The target was a Toprim domain-containing protein from the Asgard group.

Target sequence: MYWKSNEKLEEYEKKLIEILQTLDDKYEDFIIIVEGKRDEQLLRDFGVEAPIIRTQAGKSRFQLVEEIARKAGKGGKILILTDFDSEGIEIAKSLSRALERYDVRVMRRLRLVIRKYMGPYRAIEELVALFKKKDFPK

Starting nanobody (VHH), numbered sequentially along the chain: QVQLVESGGGLVQAGGSLRLSCVVSGSVPSNYAIGWYRQAPGKQRELVAAILGGGTTLYVDSVKGRFTISKDNAKKTVYLQMNSLKPEDTADYFCNLGKILVGGEQVWGQGTQVTVSS

In silico complex, binder last:
């Protein structure tokens, strides 16, 4: 339940919305890694259907990497959308390195494109603010 | 194919309550948004309330605190509980299904009339 604001969507916000809403149309057989439940909820609110694994699920880093590789499958693609602050960037780097030994593909360029259009937002869960914008698409 | 059937509309006095139902038939992706819109005579159709694919609910300011959207996945039904009804709430109410922020992929019901008398 979110209040509408008088602020309009910025151009980078419009582009970000487009990217998130078309992920499932542009890419097949990929999974998404986020930090917490609110990040997952937010992606689902944008209509993302891809499987999601959360880093905040009480597992060791090794257990997490094993789960990611298993669920992605041979040749599977992985989009890491941990927070875009220093800690989240380190998580993304750590997971990427650990996954190099598996037959999977980390979608590093797409993470960078998304980071670009995140602008001042540092976590996927913060994008709930976009639903409050005056010209938010219906 | 997906079909939406609204029910529960009618004539009610100001201050009263109604519960609208939208029964969804067919195969629907679990992350689709579903919501209620209304259209009064001579006015544009407006969003009233929605449940987004991840569970976030949205309401238009004019119904905040009075209307509640909910869903029952087992019955494939979405409800709009309307309390403290005002004459200004008089409209045709339509159920809608689609991806949020995506034009063109929408399904509409036939509508159900709500009339609030003073």
């Amino acid at each position: 339940m979110y209040w509408k604001s008088n602020e309009k969507l910025e151009e980078y916000e419009k582009k970000l919305i487009e990217i998130l809403q078309t992920l499932d149309d542009k890419y097949e057989d990929f999974i998404i890694i986020v930090e917490g439940k609110r990040d997952e909820q937010l992606l689902r609110d944008f209509g993302v259907e891809a499987p999601i694994i959360r880093t905040q699920a009480g597992k060791s880093r090794f257990q997490l990497v094993e789960e990611i590789a298993r669920k992605a499958g041979k040749g599977g693609k992985i989009l890491i959308l941990t927070d875009f602050d220093s800690e989240g960037i380190e998580i993304a780097k750590s997971l990427s390195r650990a996954l190099e030994r598996y037959d999977v593909r980390v979608m590093r360029r797409l993470r960078l494109v998304i980071r670009k259009y995140m602008g001042p937002y540092r976590a996927i869960e913060e994008l709930v603010a976009l639903f409050k914008k005056k010209d938010f698409p219906k | 194919q997906v079909q939406l059937v609204e029910s529960g509309g009618g004539l009610v006095q100001a201050g009263g309550s109604l519960r609208l139902s939208c029964v969804v038939s067919g195969s629907v992706p679990s992350n689709y948004a579903i919501g209620w819109y209304r259209q009064a005579p001579g006015k544009q159709r407006e969003l009233v309330a929605a449940i987004l694919g991840g569970g976030t609910t949205l309401y238009v300011d004019s119904v905040k605190g009075r209307f509640t959207i909910s869903k029952d996945n087992a019955k494939k039904t979405v409800y709009l509980q309307m309390n403290s009804l005002k004459p200004e709430d008089t409209a045709d109410y339509f159920c809608n299904l689609g991806k949020i922020l995506v034009g063109g992929e929408q399904v509409w019901g036939q509508g159900t009339q709500v009339t609030v008398s003073s």

All structures and binding outcomes here were predicted by computation, and none was measured.

Round 1 changed Leu52 to Val and Gly53 to Arg in the binder's CDR2. The variant's predicted affinity was far lower than that of the incumbent, the starting design. Leu52 had rested against the target's Asp45 and Phe131, while Gly53 had only grazed Arg44 and Asp45. No reliable binding mode emerged, so lost hydrophobic reach or crowding by the arginine could only be suspected.

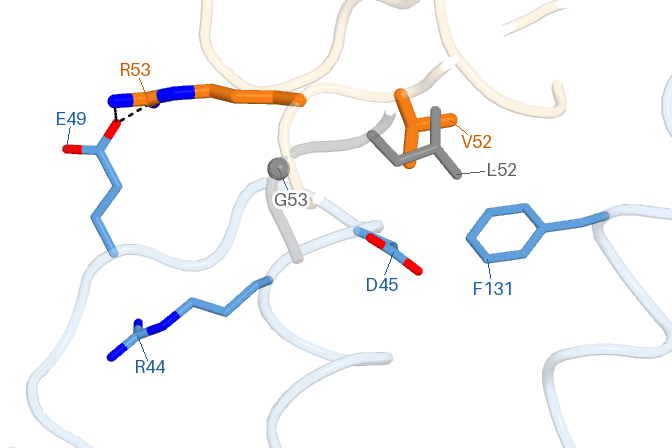
Leu52 to Val and Gly53 to Arg near target Arg44, Asp45, Glu49 and Phe131, with old side chains gray, new ones orange and target residues blue. These views use one predicted model apiece and draw its polar contacts as dashes; the text goes by what most predictions agree on, which may be fewer bonds.

Round 2 changed Gly55 to Lys and Thr56 to Ile, also in CDR2. Predicted affinity fell far below the incumbent's. Both original residues had hydrogen-bonded through their backbones to the target's Asp45, and the Thr56 side chain had bonded to Gln41 and Asp45. The variant could not be placed with confidence, perhaps because isoleucine lacks threonine's hydroxyl and lysine restricts a turn more than glycine does.

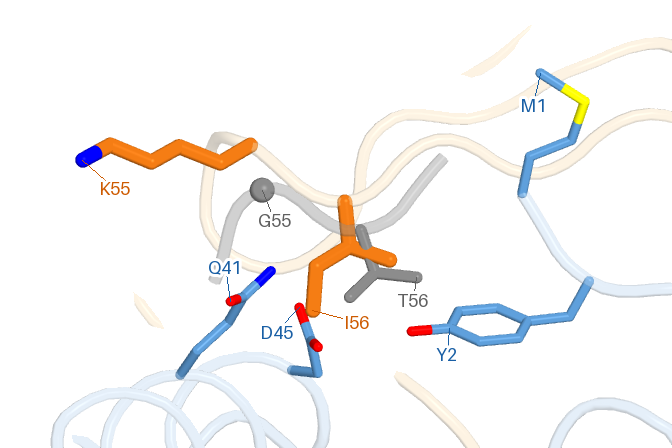
Gly55 to Lys and Thr56 to Ile, laid onto the earlier design's pose, with target Met1, Tyr2, Gln41 and Asp45.

Round 3 combined Tyr59 to Trp in CDR2 with Leu101 to Phe in CDR3. Predicted binding was enhanced, and this variant became the incumbent. Tyr59 had touched only the target's Met1, whereas Trp59 lay against Met1 and Tyr2 and paired its backbone with those of Met1 and Trp3. Phe101 kept the leucine's contacts with target Ile17 and Phe46, and exchanged Gln21, Phe136 and Pro137 for Leu130, Phe131 and Lys134, largely hydrophobic surroundings suited to an aromatic ring. The pose shifted, letting binder Ser30 and Tyr37 bond to the backbones of target Gly47 and Pro137, respectively. Either replacement, or both, could have produced the gain.

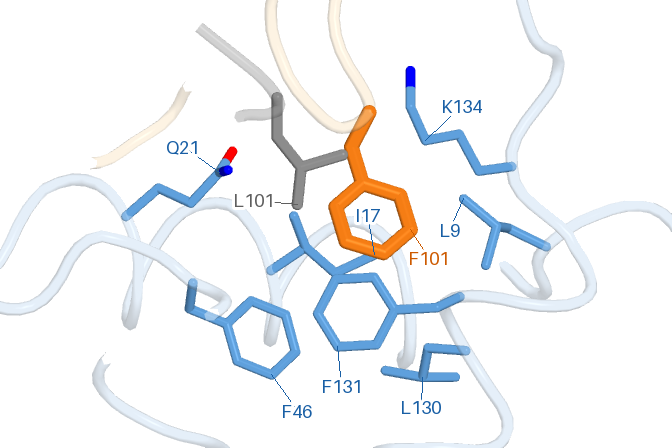
Leu101 to Phe among target Leu9, Ile17, Gln21, Phe46, Leu130, Phe131 and Lys134.

Round 4 changed Leu58 to Met and Trp59 to Val in CDR2, and Asn96 to Tyr and Lys99 to Trp in CDR3. Modelled binding trailed the incumbent's by a wide margin. Met58 reached more of the target than the leucine had, but Val59 lost the packing against target Met1 and Tyr2 and the backbone bond to Trp3. Trp99 touched target Gln21 in place of the lysine's backbone bond to Lys134, and Tyr96 made no lasting contact. The losses at 59 and 99 plausibly outweighed anything the methionine added.

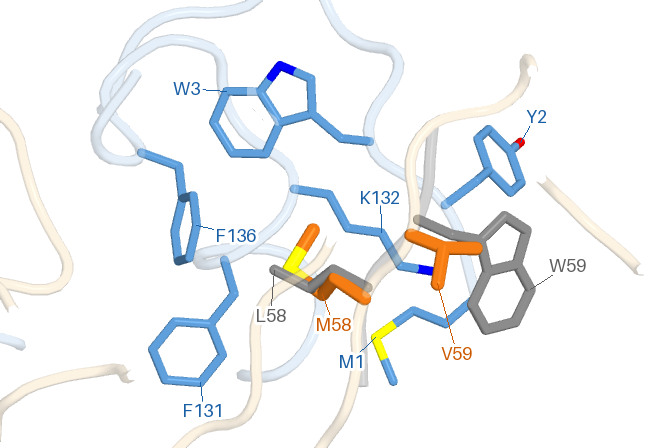
Leu58 to Met and Trp59 to Val with target Met1, Tyr2, Trp3, Phe131, Lys132 and Phe136.

Round 5 paired Asn31 to Asp in CDR1 with Gly53 to Ala in CDR2. Together they impaired predicted binding. Before and after, binder residue 31 merely brushed the target's Phe46 and Gly47, and residue 53 brushed Arg44 and Asp45, so the local contacts did not explain the result. Elsewhere, binder Leu47 and Ala50 lost their hold on target Phe136, although Ile100 gained one.

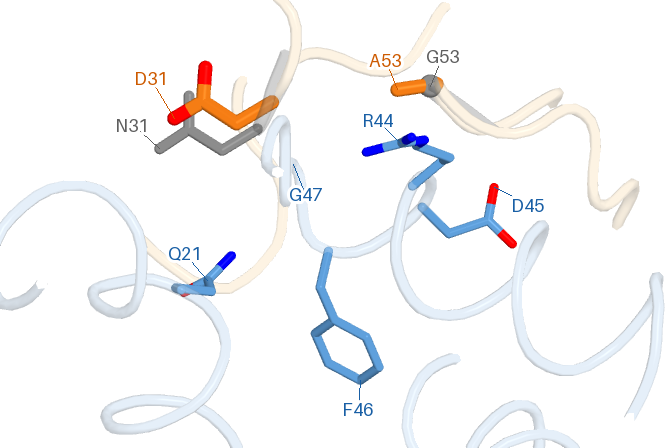
Asn31 to Asp and Gly53 to Ala near target Gln21, Arg44, Asp45, Phe46 and Gly47.

Round 6 changed Gly55 to Thr and Lys99 to Arg. Computed affinity was much lower than the incumbent's. Thr55 kept the backbone bond to the target's Asp45 and even added a bond to Gln41. Arg99, however, lacked the lysine's backbone bond to target Lys134, and binder Trp108 came away from Lys138. A branched residue may have strained the CDR2 turn, but the two effects could not be separated.

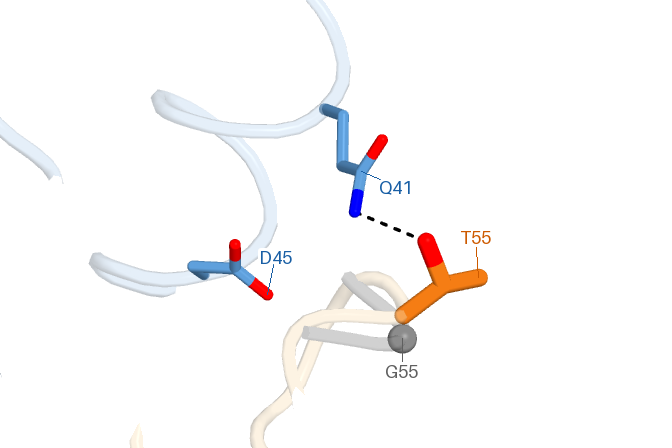
Gly55 to Thr beside target Gln41 and Asp45.

Round 7 changed Leu58 to Gln and Phe101 to Tyr. Predicted affinity dropped sharply relative to the incumbent. Gln58 traded the leucine's packing against target Met1 and Phe136 for a hydrogen bond to the Phe131 backbone. Tyr101 left the pocket around target Ile17, Phe46, Leu130 and Phe131 and lay against Gln21. The pose moved, undoing the bonds from binder Ser30 and Tyr37 to the target backbone. Both replacements brought polar groups to hydrophobic sites, where burying them was probably costly.

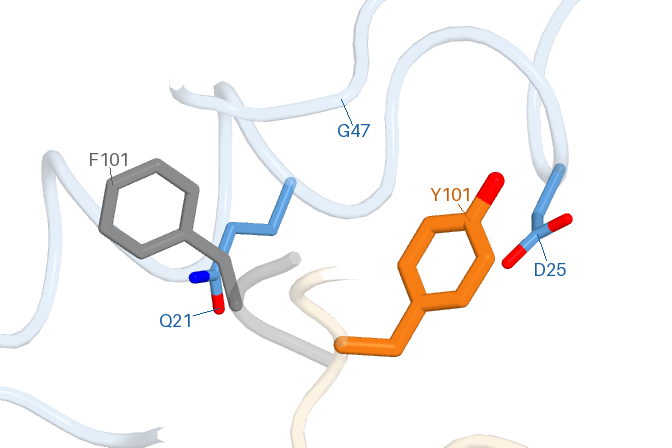
Phe101 to Tyr, with the old binder laid onto the new pose, near target Gln21, Asp25 and Gly47.

Round 8 changed Gly55 to Ser and Thr56 to Lys. Predicted binding was greatly diminished, and the model found no dependable arrangement for the complex. The original residues had bonded to the target's Asp45, and Thr56 to Gln41 as well. Although lysine complements aspartate in charge, its long side chain seemed a poor substitute for a short, well-placed hydroxyl, and the loss of glycine may also have mattered.

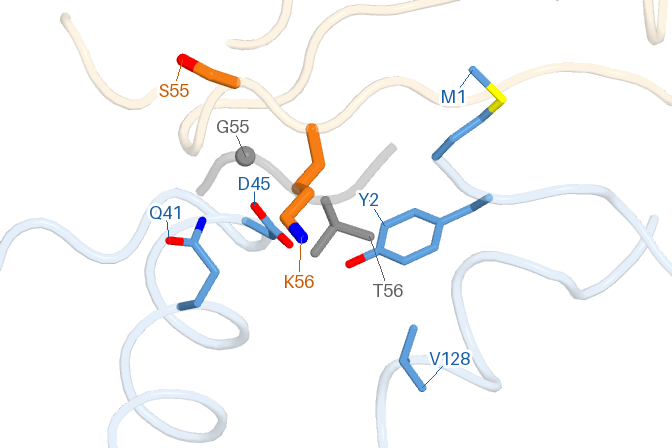
Gly55 to Ser and Thr56 to Lys with target Met1, Tyr2, Gln41, Asp45 and Val128.

Round 9 combined Ser30 to Asp in CDR1 with Gly53 to Thr. Computed binding lagged far behind the incumbent's. Ser30 had hydrogen-bonded to the target's Glu49 and the Gly47 backbone, whereas Asp30 put a negative charge next to Glu49, a likely source of repulsion. Thr53, like the glycine, hardly met the target. The pose shifted, and binder Tyr37 lost its grip on target Pro137.

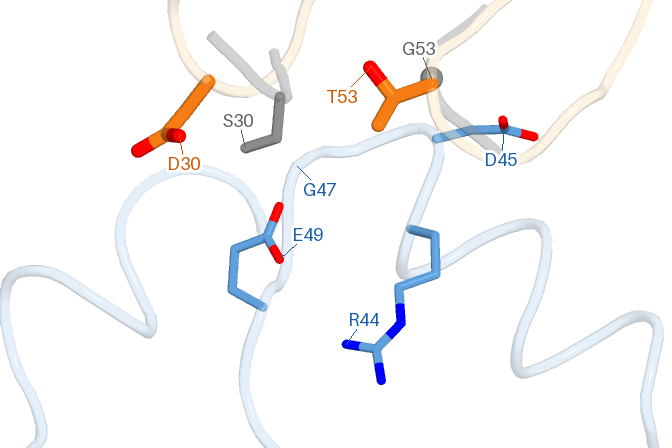
Ser30 to Asp and Gly53 to Thr near target Arg44, Asp45, Gly47 and Glu49.

Round 10 changed Gly53 to Lys and Asn96 to Lys. The pair severely weakened predicted binding. Both positions had been marginal to the interface, and both gained partners: Lys53 formed a salt bridge with the target's Glu49, and Lys96 bonded to the Lys138 backbone. Meanwhile, binder Ser30 and Tyr37 lost their bonds to target Gly47 and Pro137. The new polar contacts apparently did not compensate for the established ones.

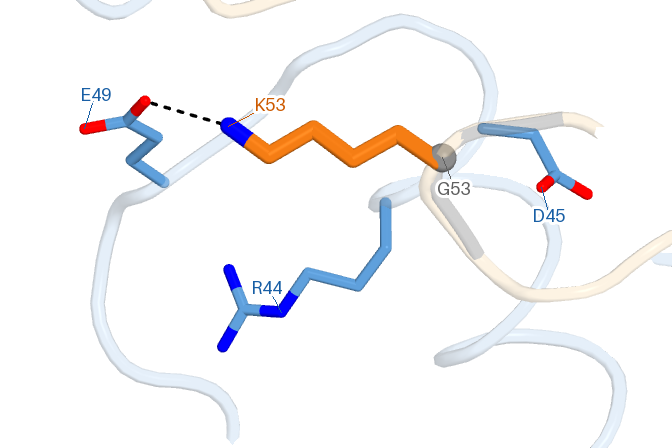
Gly53 to Lys with target Arg44, Asp45 and Glu49.

Round 11 changed Ser30 to Ala, Gly54 to Leu, Thr56 to Ile and Lys99 to Arg. Expected affinity was far lower than the incumbent's. The variant yielded no trustworthy pose, so no single replacement could be blamed. It lacked the hydroxyls with which Ser30 had engaged the target's Gly47 and Glu49, and Thr56 its Gln41 and Asp45. It also carried a bulky leucine where the Gly54 backbone had bonded to target Asp45.

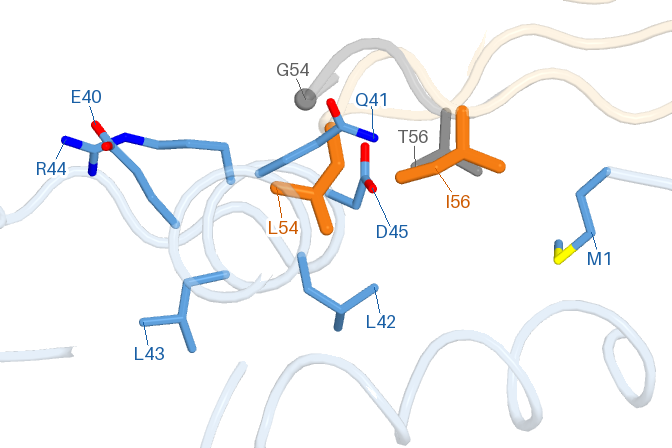
Gly54 to Leu and Thr56 to Ile, laid onto the earlier design's pose, with target Met1 and the stretch from Glu40 to Asp45.

Round 12 changed Thr56 to Gly and Lys99 to Met. Predicted affinity fell steeply relative to the incumbent, and again the binder's placement was uncertain. Glycine could not supply the threonine's side-chain bonds to target Gln41 and Asp45, which suggested that losing the hydroxyl, and not just adding bulk, was harmful at 56. The methionine, replacing a residue whose backbone had bonded to target Lys134, may have contributed.

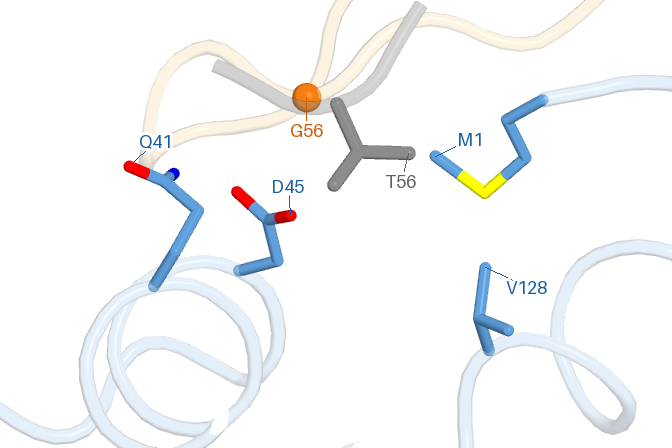
Thr56 to Gly with target Met1, Gln41, Asp45 and Val128.

Round 13 changed Tyr32 to His and Ala33 to Val in CDR1. Modelled binding was enhanced, and the variant became the incumbent. Neither original residue had made a persistent contact, nor did His32. Val33, however, reached the target's Phe136, and binder Thr56 gained contact with Phe131. A slightly larger nonpolar side chain plausibly filled space beside the Phe136 ring, though the valine was not tested alone.

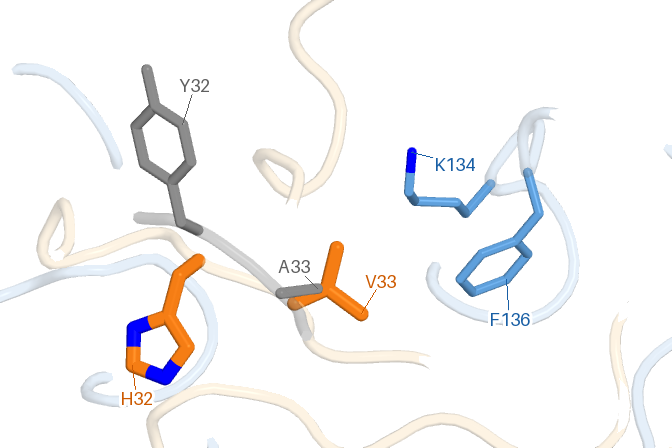
Tyr32 to His and Ala33 to Val near target Lys134 and Phe136.

Round 14 combined Asn31 to Asp, Gly53 to Ala, Lys99 to Arg and, also in CDR3, Glu105 to Asp. Predicted binding surpassed the incumbent's, and all four were carried forward. Asp31 hydrogen-bonded to the target's Gln21, which the asparagine had only skimmed, and Arg99 preserved the backbone bond to Lys134. Ala53 stayed peripheral, and Asp105 had no steady partner. Binder Ile100 moved its backbone bond from target Gln21 to Lys134, and Trp108 settled against Pro137. The replacements at 31, 53 and 99 had all appeared in losing variants, so their effects seemed to depend on the accompanying changes.

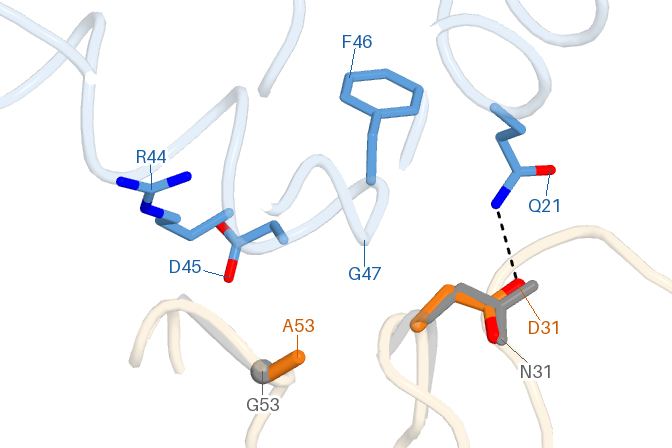
Asn31 to Asp and Gly53 to Ala with target Gln21, Arg44, Asp45, Phe46 and Gly47.

Round 15 changed Gly54 to Met and Gly55 to Ser. These replacements greatly impaired predicted binding, leaving no credible model of the complex. Both glycines had offered backbone hydrogen bonds to the target's Asp45. Side chains here probably crowded the turn or disfavored its shape, consistent with every earlier loss of either glycine.

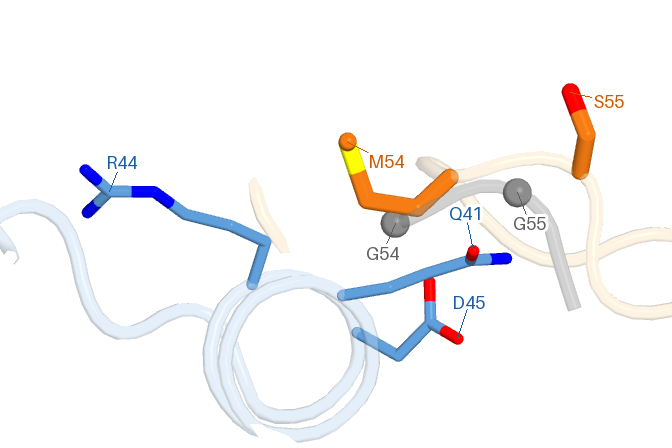
Gly54 to Met and Gly55 to Ser beside target Gln41, Arg44 and Asp45.

The best design was the round 14 variant, which retained the replacements from rounds 3 and 13. It was predicted to bind far better than the starting nanobody, with a confidently modelled interface.

Final sequence: QVQLVESGGGLVQAGGSLRLSCVVSGSVPSDHVIGWYRQAPGKQRELVAAILAGGTTLWVDSVKGRFTISKDNAKKTVYLQMNSLKPEDTADYFCNLGRIFVGGDQVWGQGTQVTVSS

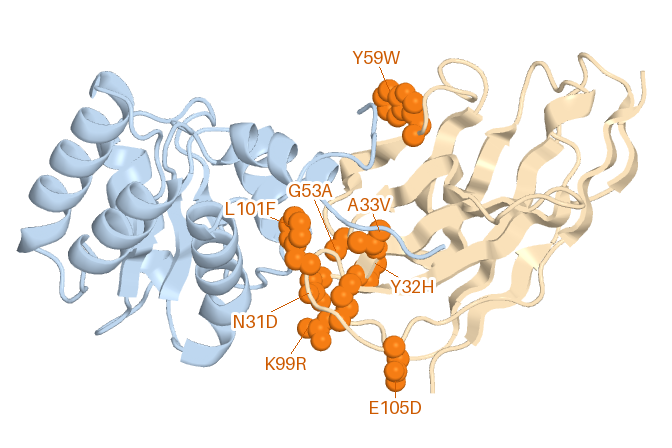
The whole final complex, with the target pale blue, the binder pale orange and side chains that differ from the start as orange spheres.

The predictions favored a binder that surrounded the target's helical Asp45 with hydrogen bonds from Gly54, Gly55 and Thr56, the threonine also reaching Gln41. They also favored nonpolar cover for the target's hydrophobic surface: Phe101 in the pocket around Ile17, Phe46, Leu130 and Phe131; Leu52 and Ile100 against Phe131; and Val33, Leu47, Ala50 and Leu58 around Phe136. A large aromatic, Trp59, suited the target's N-terminal residues. At the edges, the preferred design had a small, uncharged Ser30 beside target Gly47 and Glu49, framework Tyr37 at Pro137, and the backbones of residues 99 and 100 bonded to Lys134.

The predictions disfavored variants that replaced Gly54, Gly55 or Thr56, put polar groups at binder positions 58 and 101, set a negative charge at 30, or had anything larger than alanine at 53. New hydrogen bonds or salt bridges did not rescue variants that lost established contacts. Because every round combined replacements, these preferences were inferences about positions rather than isolated effects.